Mutating an antibody Fv against an NHLP leader peptide family protein

The target is an NHLP leader peptide family natural product from an unclassified Actinomadura: MPYETEIRDRLIARAMRDHDFRELLLTSAADACQEELGLIPPGCDVRVVADRRDVIHIVVPAQPDGDGP

The starting Fv, numbered sequentially along its heavy (HC) and light (LC) chains, is: VH: EVQLVESGGGLVQPGGSLKLSCAASGFTITDDWIHWVRQASGKGLEWVGRIKTKTRNYATAYAASMRGRLTISRDDSKNTAFLQMNSLKSDDTAMYYCVIKGWGAPPQWGQGTLVTVSS VL: DIVMTQSPLSLSVTPGEPASISCRSSQSLDGDDDLINLEWYLQKPGQSPQPLIYLGKYRFSGVPDRFSGSGSGTDFTLKIIRVEAEDAGTYYCMQQYGTQKTFGQGTRLEIK

Co-folded model of the target and the binder:
Amino acid sequence: MPYETEIRDRLIARAMRDHDFRELLLTSAADACQEELGLIPPGCDVRVVADRRDVIHIVVPAQPDGDGP
Amino acid sequence: EVQLVESGGGLVQPGGSLKLSCAASGFTITDDWIHWVRQASGKGLEWVGRIKTKTRNYATAYAASMRGRLTISRDDSKNTAFLQMNSLKSDDTAMYYCVIKGWGAPPQWGQGTLVTVSS
Amino acid sequence: DIVMTQSPLSLSVTPGEPASISCRSSQSLDGDDDLINLEWYLQKPGQSPQPLIYLGKYRFSGVPDRFSGSGSGTDFTLKIIRVEAEDAGTYYCMQQYGTQKTFGQGTRLEIK
């Protein structure tokens, strides 16, 4: 999805200033997206985790589709 | 295939009631807010209301002009949303659409169901 | 309610020429970022509306790249770089800033 960074930053910014929204985002990403953006971002699955000092989150980037030989 | 189909429109007299249905196929509506939008013949689009998910206690909101006359509901087990309209007036005559802006797809609009309020 | 005012209400464009449709809101739709709580739709004659743009600038899947959305504050624009025959219809903007959603009155695009 080409603009995922901007959408992610928007949702995080709202969660940092609104505790009730933070809880919604953690419990139902679909409802949080519809609340803040008016839709669930097309073509993507929105996954949310709470960061904690005792947890390391590793996000492995997708491999690009290869051009065949 | 993803599809929304509205039904339940028809001719009704002023003061009457009508219940519209919006049936989804090809996807499950449980995570989606369901909106209703209407359009009088030759006129623009008008948002009517929406219902949230079970997680949000099916909370509803309605256009101010329609408050008190509408009830939006859903039955997720039947993959269907409903619009109950009461105390209908002639200016409620319009095509009624359901709209879902959900998972993995562009917003889905049904084909509409026509409501005619006439003596 | 946020009032959305479109202009022009009608325009006629020769195929291959650009078109520009304006939408103005009665209050700012800006957040603290570049994302606008605004969508654009096209309704072709005899059809349900179809989505074009979300968050003011992103095209939905399947929408040709000749369509672009822009704007900020209270002024928003949908542009079509080179109009094609299938672009004929009525274009609507819709704000999603508040609980109450409102559409512009529509802009009819005719192809000569």

All structures and effects on binding here are computed, not measured.

What happens when HC aspartate 32 goes to phenylalanine and LC glycine 31 to lysine? The aspartate only grazes target Gln34 and Ile40, and the glycine has no steady contact. The pair gives a predicted gain and becomes the baseline. The phenylalanine rests on Ile40, while the lysine forms a salt bridge with target Glu36 and lies against Arg10 despite their like charges. Either mutation could be responsible.

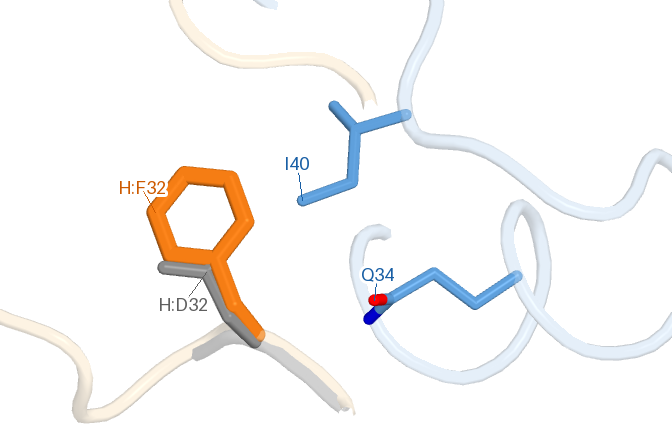
HC aspartate 32 to phenylalanine near target Gln34 and Ile40, with the old side chain gray, the new one orange and target residues blue. Each close-up shows one of several predicted models, with close polar atoms joined by dashes; the text goes by what most predictions agree on, which may be fewer bonds.

How about HC glycine 102 to valine with LC glutamine 96 to asparagine? The glycine skims the target loop from Leu39 to Pro42, and the glutamine meets Gly38. Predicted binding is essentially unchanged, so the baseline stays. Asparagine still reaches Gly38 and valine merely brushes Ile40, so little seems to be won or lost.

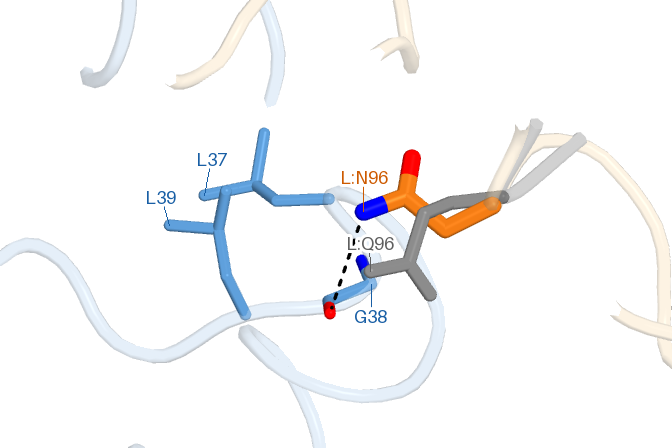
LC glutamine 96 to asparagine, with target Leu37, Gly38 and Leu39.

What follows from HC glycine 102 to tyrosine plus LC asparagine 37 to leucine? The glycine borders that same loop, while the asparagine hydrogen-bonds to target Arg10 and the Glu36 backbone. This is a far poorer predicted binder. Tyrosine finds no steady partner, and leucine's nonpolar side chain cannot make either bond, a plausible part of the cost.

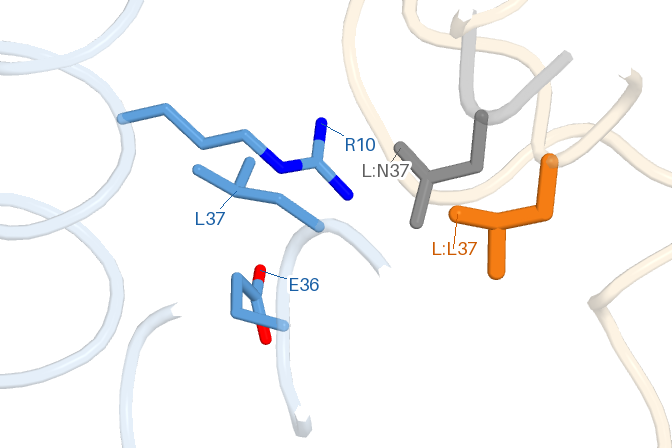
LC asparagine 37 to leucine, with target Arg10, Glu36 and Leu37.

What does LC aspartate 33 to glycine do? The aspartate lies against target Arg10 in a salt bridge. The prediction holds level, and the baseline stands. Glycine makes no lasting contact, but neighboring LC Asp32 may compensate: it gains a backbone hydrogen bond to Arg10, contact with target Ala13 and a salt bridge with Arg17.

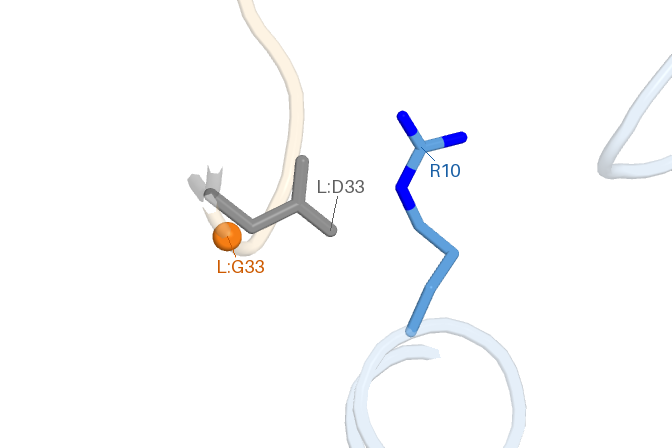
LC aspartate 33 to glycine, with target Arg10.

How does HC threonine 53 to lysine fare alongside LC lysine 31 to glutamate? The threonine hydrogen-bonds to target Asp31, and the original lysine touches Arg10 and pairs with Glu36. The step brings a predicted loss. Both new residues form salt bridges, HC Lys53 with target Asp31 and LC Glu31 with Arg17. However, the Glu36 bridge goes, as do HC contacts with target Ala30, Gln34 and Ile40, which may outweigh the new pairings.

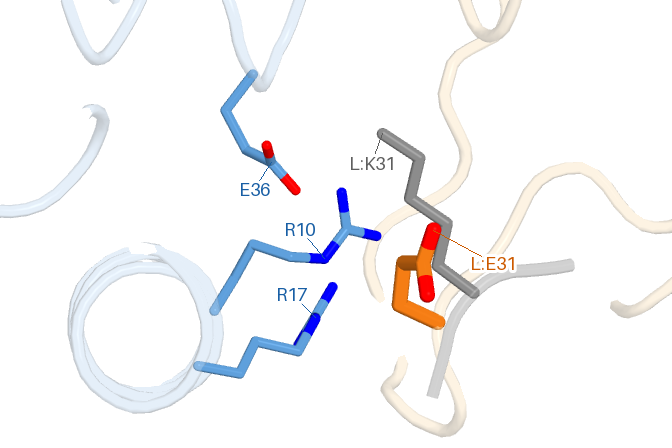
LC lysine 31 to glutamate, with target Arg10, Arg17 and Glu36.

What comes of HC alanine 105 to phenylalanine and LC leucine 35 to phenylalanine? The alanine just reaches target Pro42. The leucine nestles against Glu6, Ile7 and Arg10, with a backbone hydrogen bond to the arginine. The predicted loss is large, and the complex cannot be modelled reliably. A ring might crowd the leucine's site on the helix, but no contacts are available to confirm this.

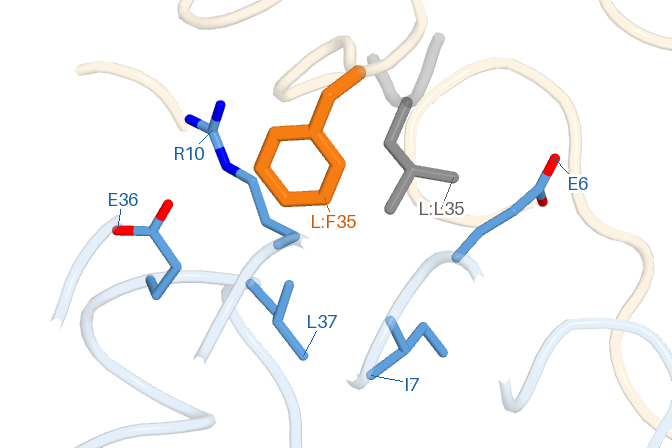
LC leucine 35 to phenylalanine, with target Glu6, Ile7, Arg10, Glu36 and Leu37.

What about HC glycine 104 to glutamine with LC asparagine 37 to lysine? The glycine grazes target Pro42 and Gly43, while the asparagine links Arg10 and Glu36. The variant is a poorer predicted binder. Glutamine makes no steady contact. The new lysine bonds to the target Glu35 backbone and touches Glu36, but the Arg10 bond disappears and LC Lys31 loses its partners. Added positive charge may sit badly here.

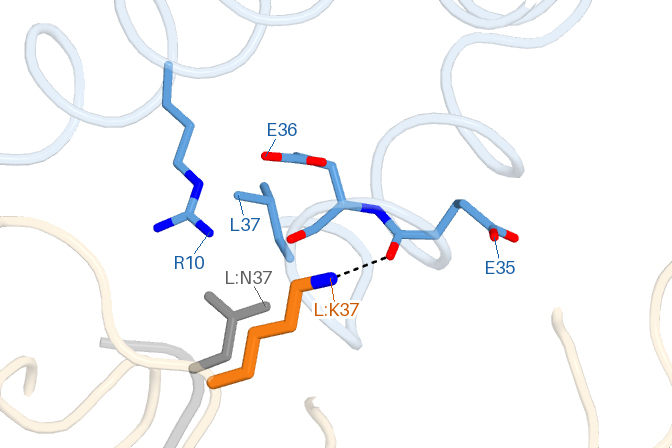
LC asparagine 37 to lysine, with target Arg10, Glu35, Glu36 and Leu37.

Where do HC threonine 55 to leucine and LC tyrosine 58 to isoleucine lead? The threonine lightly touches target Ser28 and Asp31, and the tyrosine leans on Tyr3 and hydrogen-bonds to Glu6. Together they make a better predicted binder, the new baseline. Leucine remains peripheral, isoleucine keeps the Tyr3 contact, and LC Lys57 trades its Glu6 salt bridge for contact with Tyr3. LC Asp34 also no longer sits near Glu6. Less repulsion and more packing around Tyr3 may help, though neither mutation is tested alone.

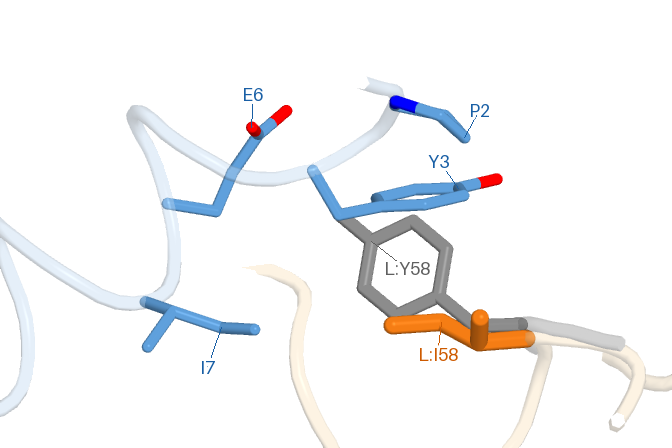
LC tyrosine 58 to isoleucine, with target Pro2, Tyr3, Glu6 and Ile7.

What is the effect of LC asparagine 37 to glutamine? The asparagine's partners are still target Arg10 and the Glu36 backbone. The result is a predicted loss. Glutamine keeps the Glu36 bond and touches Leu37 but gives up Arg10. Leucine and lysine lose that bond too, suggesting that asparagine's short amide fits this gap particularly well.

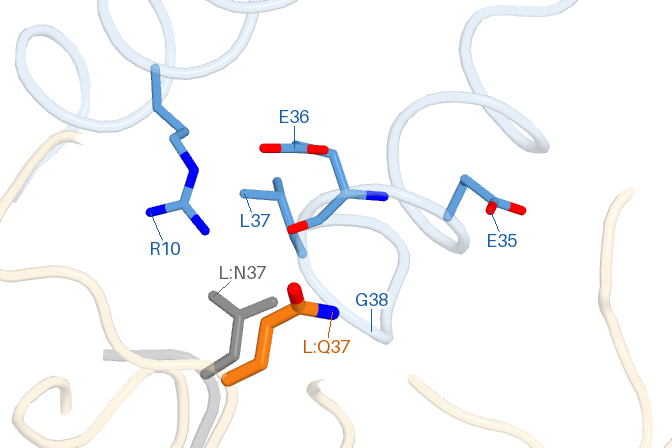
LC asparagine 37 to glutamine, with target Arg10 and Glu35 through Gly38.

How does the design respond to LC isoleucine 36 to valine and LC tyrosine 54 to aspartate? The isoleucine hardly meets target Arg10, whereas the tyrosine, a framework residue, covers Leu39 and Pro42. A large predicted loss follows, with no dependable model of the complex. Replacing a ring with a charge beside nonpolar residues is the likelier cause, although valine may contribute.

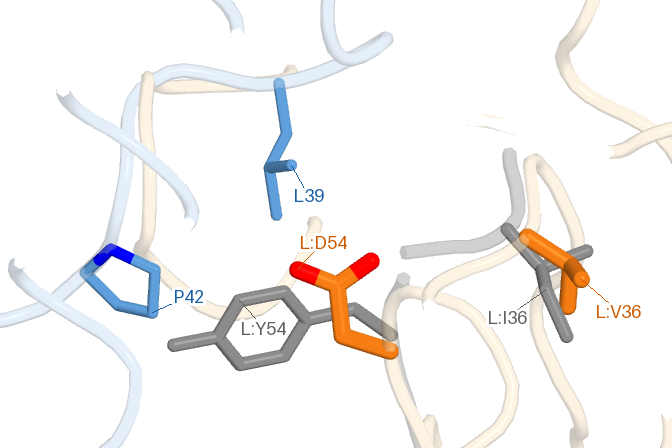
LC tyrosine 54 to aspartate and LC isoleucine 36 to valine, laid onto the earlier design's pose, with target Leu39 and Pro42.

And HC glycine 102 to isoleucine with LC isoleucine 58 to phenylalanine? The glycine brushes target Ile40, and LC Ile58 sits against Tyr3. This combination is a poorer predicted binder. Each replacement touches the same partner, but LC Lys31 loses its Glu36 bridge and LC Leu35 its Arg10 hydrogen bond. The added bulk may shift the fit.

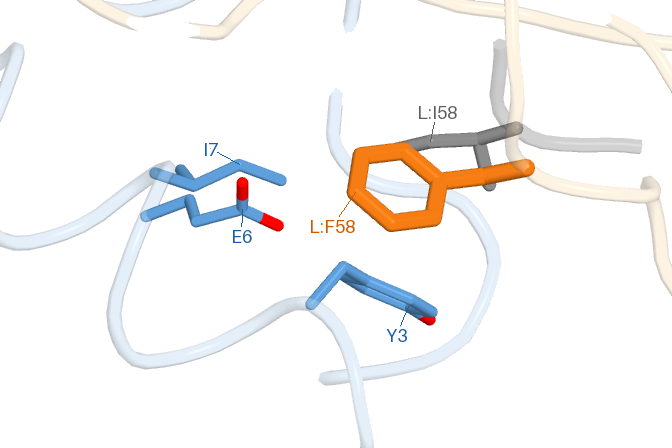
LC isoleucine 58 to phenylalanine, with target Tyr3, Glu6 and Ile7.

What does HC glycine 102 to asparagine do by itself? The glycine has only its faint contact with target Ile40. The mutation produces a predicted loss. Asparagine finds no steady partner, so contacts explain little. Glycine's flexibility may suit this loop, though valine is tolerated in an earlier pair.

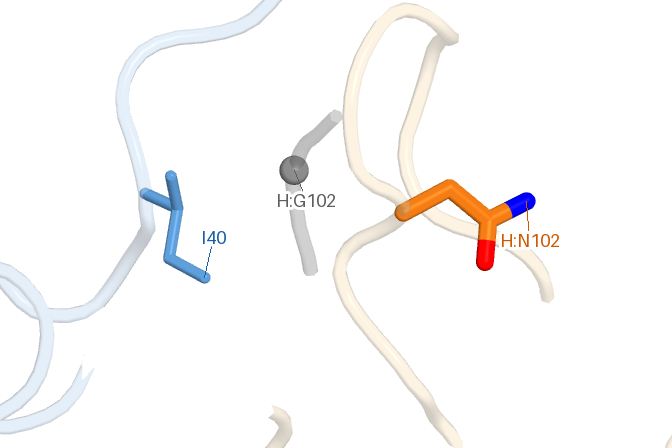
HC glycine 102 to asparagine, with target Ile40.

What happens with HC aspartate 31 to methionine? The aspartate rests on target Ala30 and makes a backbone hydrogen bond with Gln34. The design becomes a much poorer predicted binder, with no trustworthy placement on the target. This mutation acts alone, so the position appears sensitive, perhaps because a long, nonpolar chain disturbs the close approach to the helix.

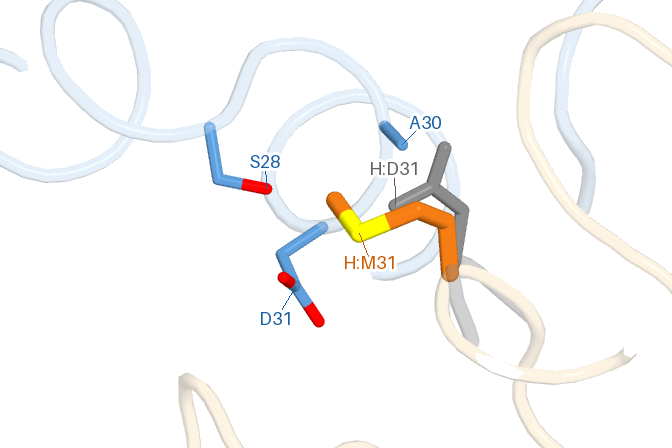
HC aspartate 31 to methionine, laid onto the earlier design's pose, with target Ser28, Ala30 and Asp31.

How do LC aspartate 33 to tryptophan and LC leucine 55 to tryptophan perform? The aspartate pairs with target Arg10, and the leucine contacts Ile7 and Leu37. The outcome is a large predicted loss. Yet both rings touch more of the target: LC Trp33 spreads over Glu6, Asp9, Arg10 and Ala13, and LC Trp55 adds Leu39, Pro41 and a hydrogen bond to the Leu37 backbone. LC Lys31 loses its hold on Arg10 and Glu36, suggesting that the bulk displaces useful interactions.

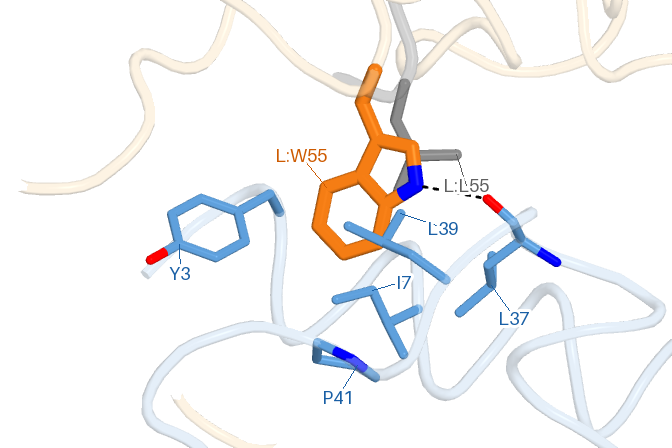
LC leucine 55 to tryptophan, with target Tyr3, Ile7, Leu37, Leu39 and Pro41.

What results from HC alanine 105 to aspartate? In the baseline, this alanine has no steady target contact. The step yields a predicted gain and is carried forward. Aspartate now lies against target Pro42. Its extra reach may help, but proline offers no charge to pair with, so the explanation is incomplete.

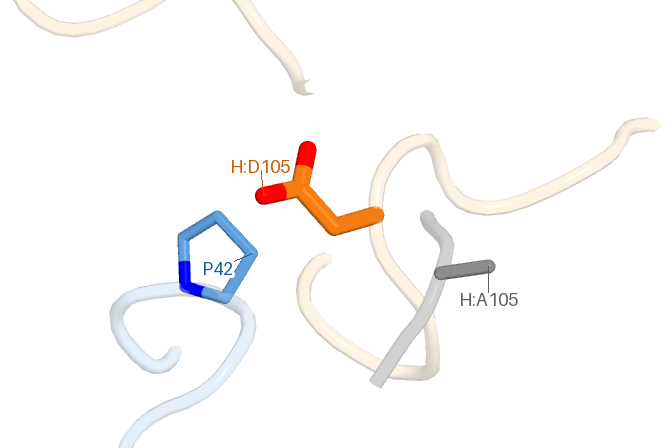
HC alanine 105 to aspartate, with target Pro42.

What about HC glycine 102 to proline with LC leucine 35 to threonine? The glycine skims target Ile40 and Pro42, and the leucine spans Glu6, Ile7 and Arg10. Predicted binding falls sharply. Proline touches Leu39 and threonine hydrogen-bonds to Arg10, but the Glu6 and Ile7 contacts vanish. HC Asp105 also loses Pro42, LC Asp33 its salt bridge and LC Asn37 its Glu36 bond. A stiffer loop and reduced helix coverage could both contribute.

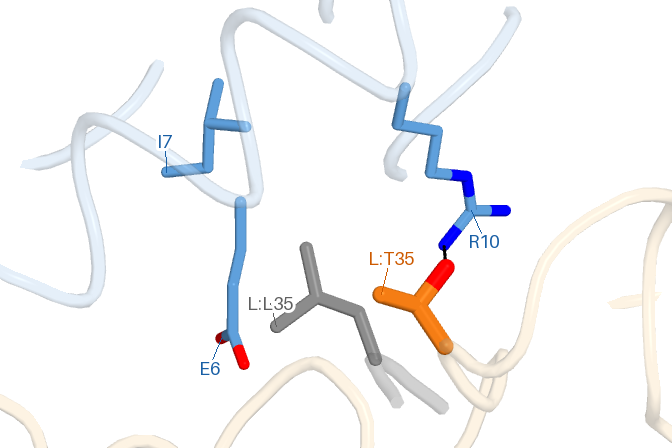
LC leucine 35 to threonine, with target Glu6, Ile7 and Arg10.

The best design carries HC Phe32, Leu55 and Asp105 with LC Lys31 and Ile58. It is a far better predicted binder than the start, and its modelled interface is moderately confident: VH: EVQLVESGGGLVQPGGSLKLSCAASGFTITDFWIHWVRQASGKGLEWVGRIKTKLRNYATAYAASMRGRLTISRDDSKNTAFLQMNSLKSDDTAMYYCVIKGWGDPPQWGQGTLVTVSS VL: DIVMTQSPLSLSVTPGEPASISCRSSQSLDKDDDLINLEWYLQKPGQSPQPLIYLGKIRFSGVPDRFSGSGSGTDFTLKIIRVEAEDAGTYYCMQQYGTQKTFGQGTRLEIK

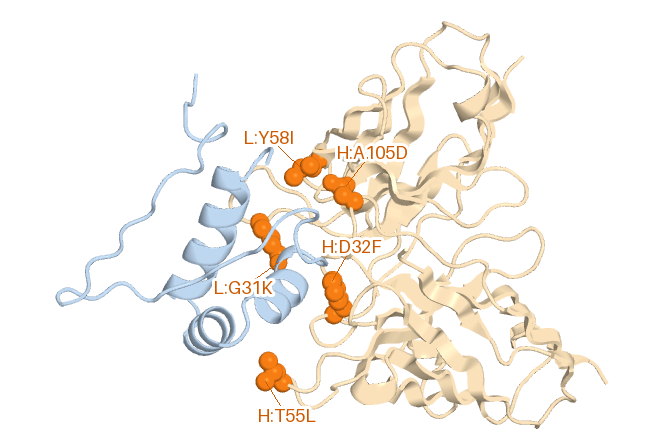
The final complex, with the target pale blue, the binder pale orange and side chains that differ from the start as orange spheres.

Against this target, the predictions favor a polar network around Arg10 and Glu36, with a short amide at LC 37 and lysine at LC 31, while the LC Asp33 salt bridge appears dispensable. They favor moderately sized aliphatic side chains at LC 35, 55 and 58 against target Tyr3, Ile7 and Leu37. The target loop from Leu39 to Pro42 is met by rings at HC 32, LC 54 and LC 60, and by aspartate at HC 105. Along the target helix from Ala30 to Glu35, the best model keeps HC Asp31, Trp33 and Thr53 for hydrogen bonding and HC Lys52 for a salt bridge.

The clearest things to avoid, each a predicted loss on its own, are methionine at HC 31, asparagine at HC 102 and glutamine at LC 37. Paired mutations also argue against large rings at LC 35 or 55, a charge at LC 54, and bulky or rigid replacements for HC Gly102.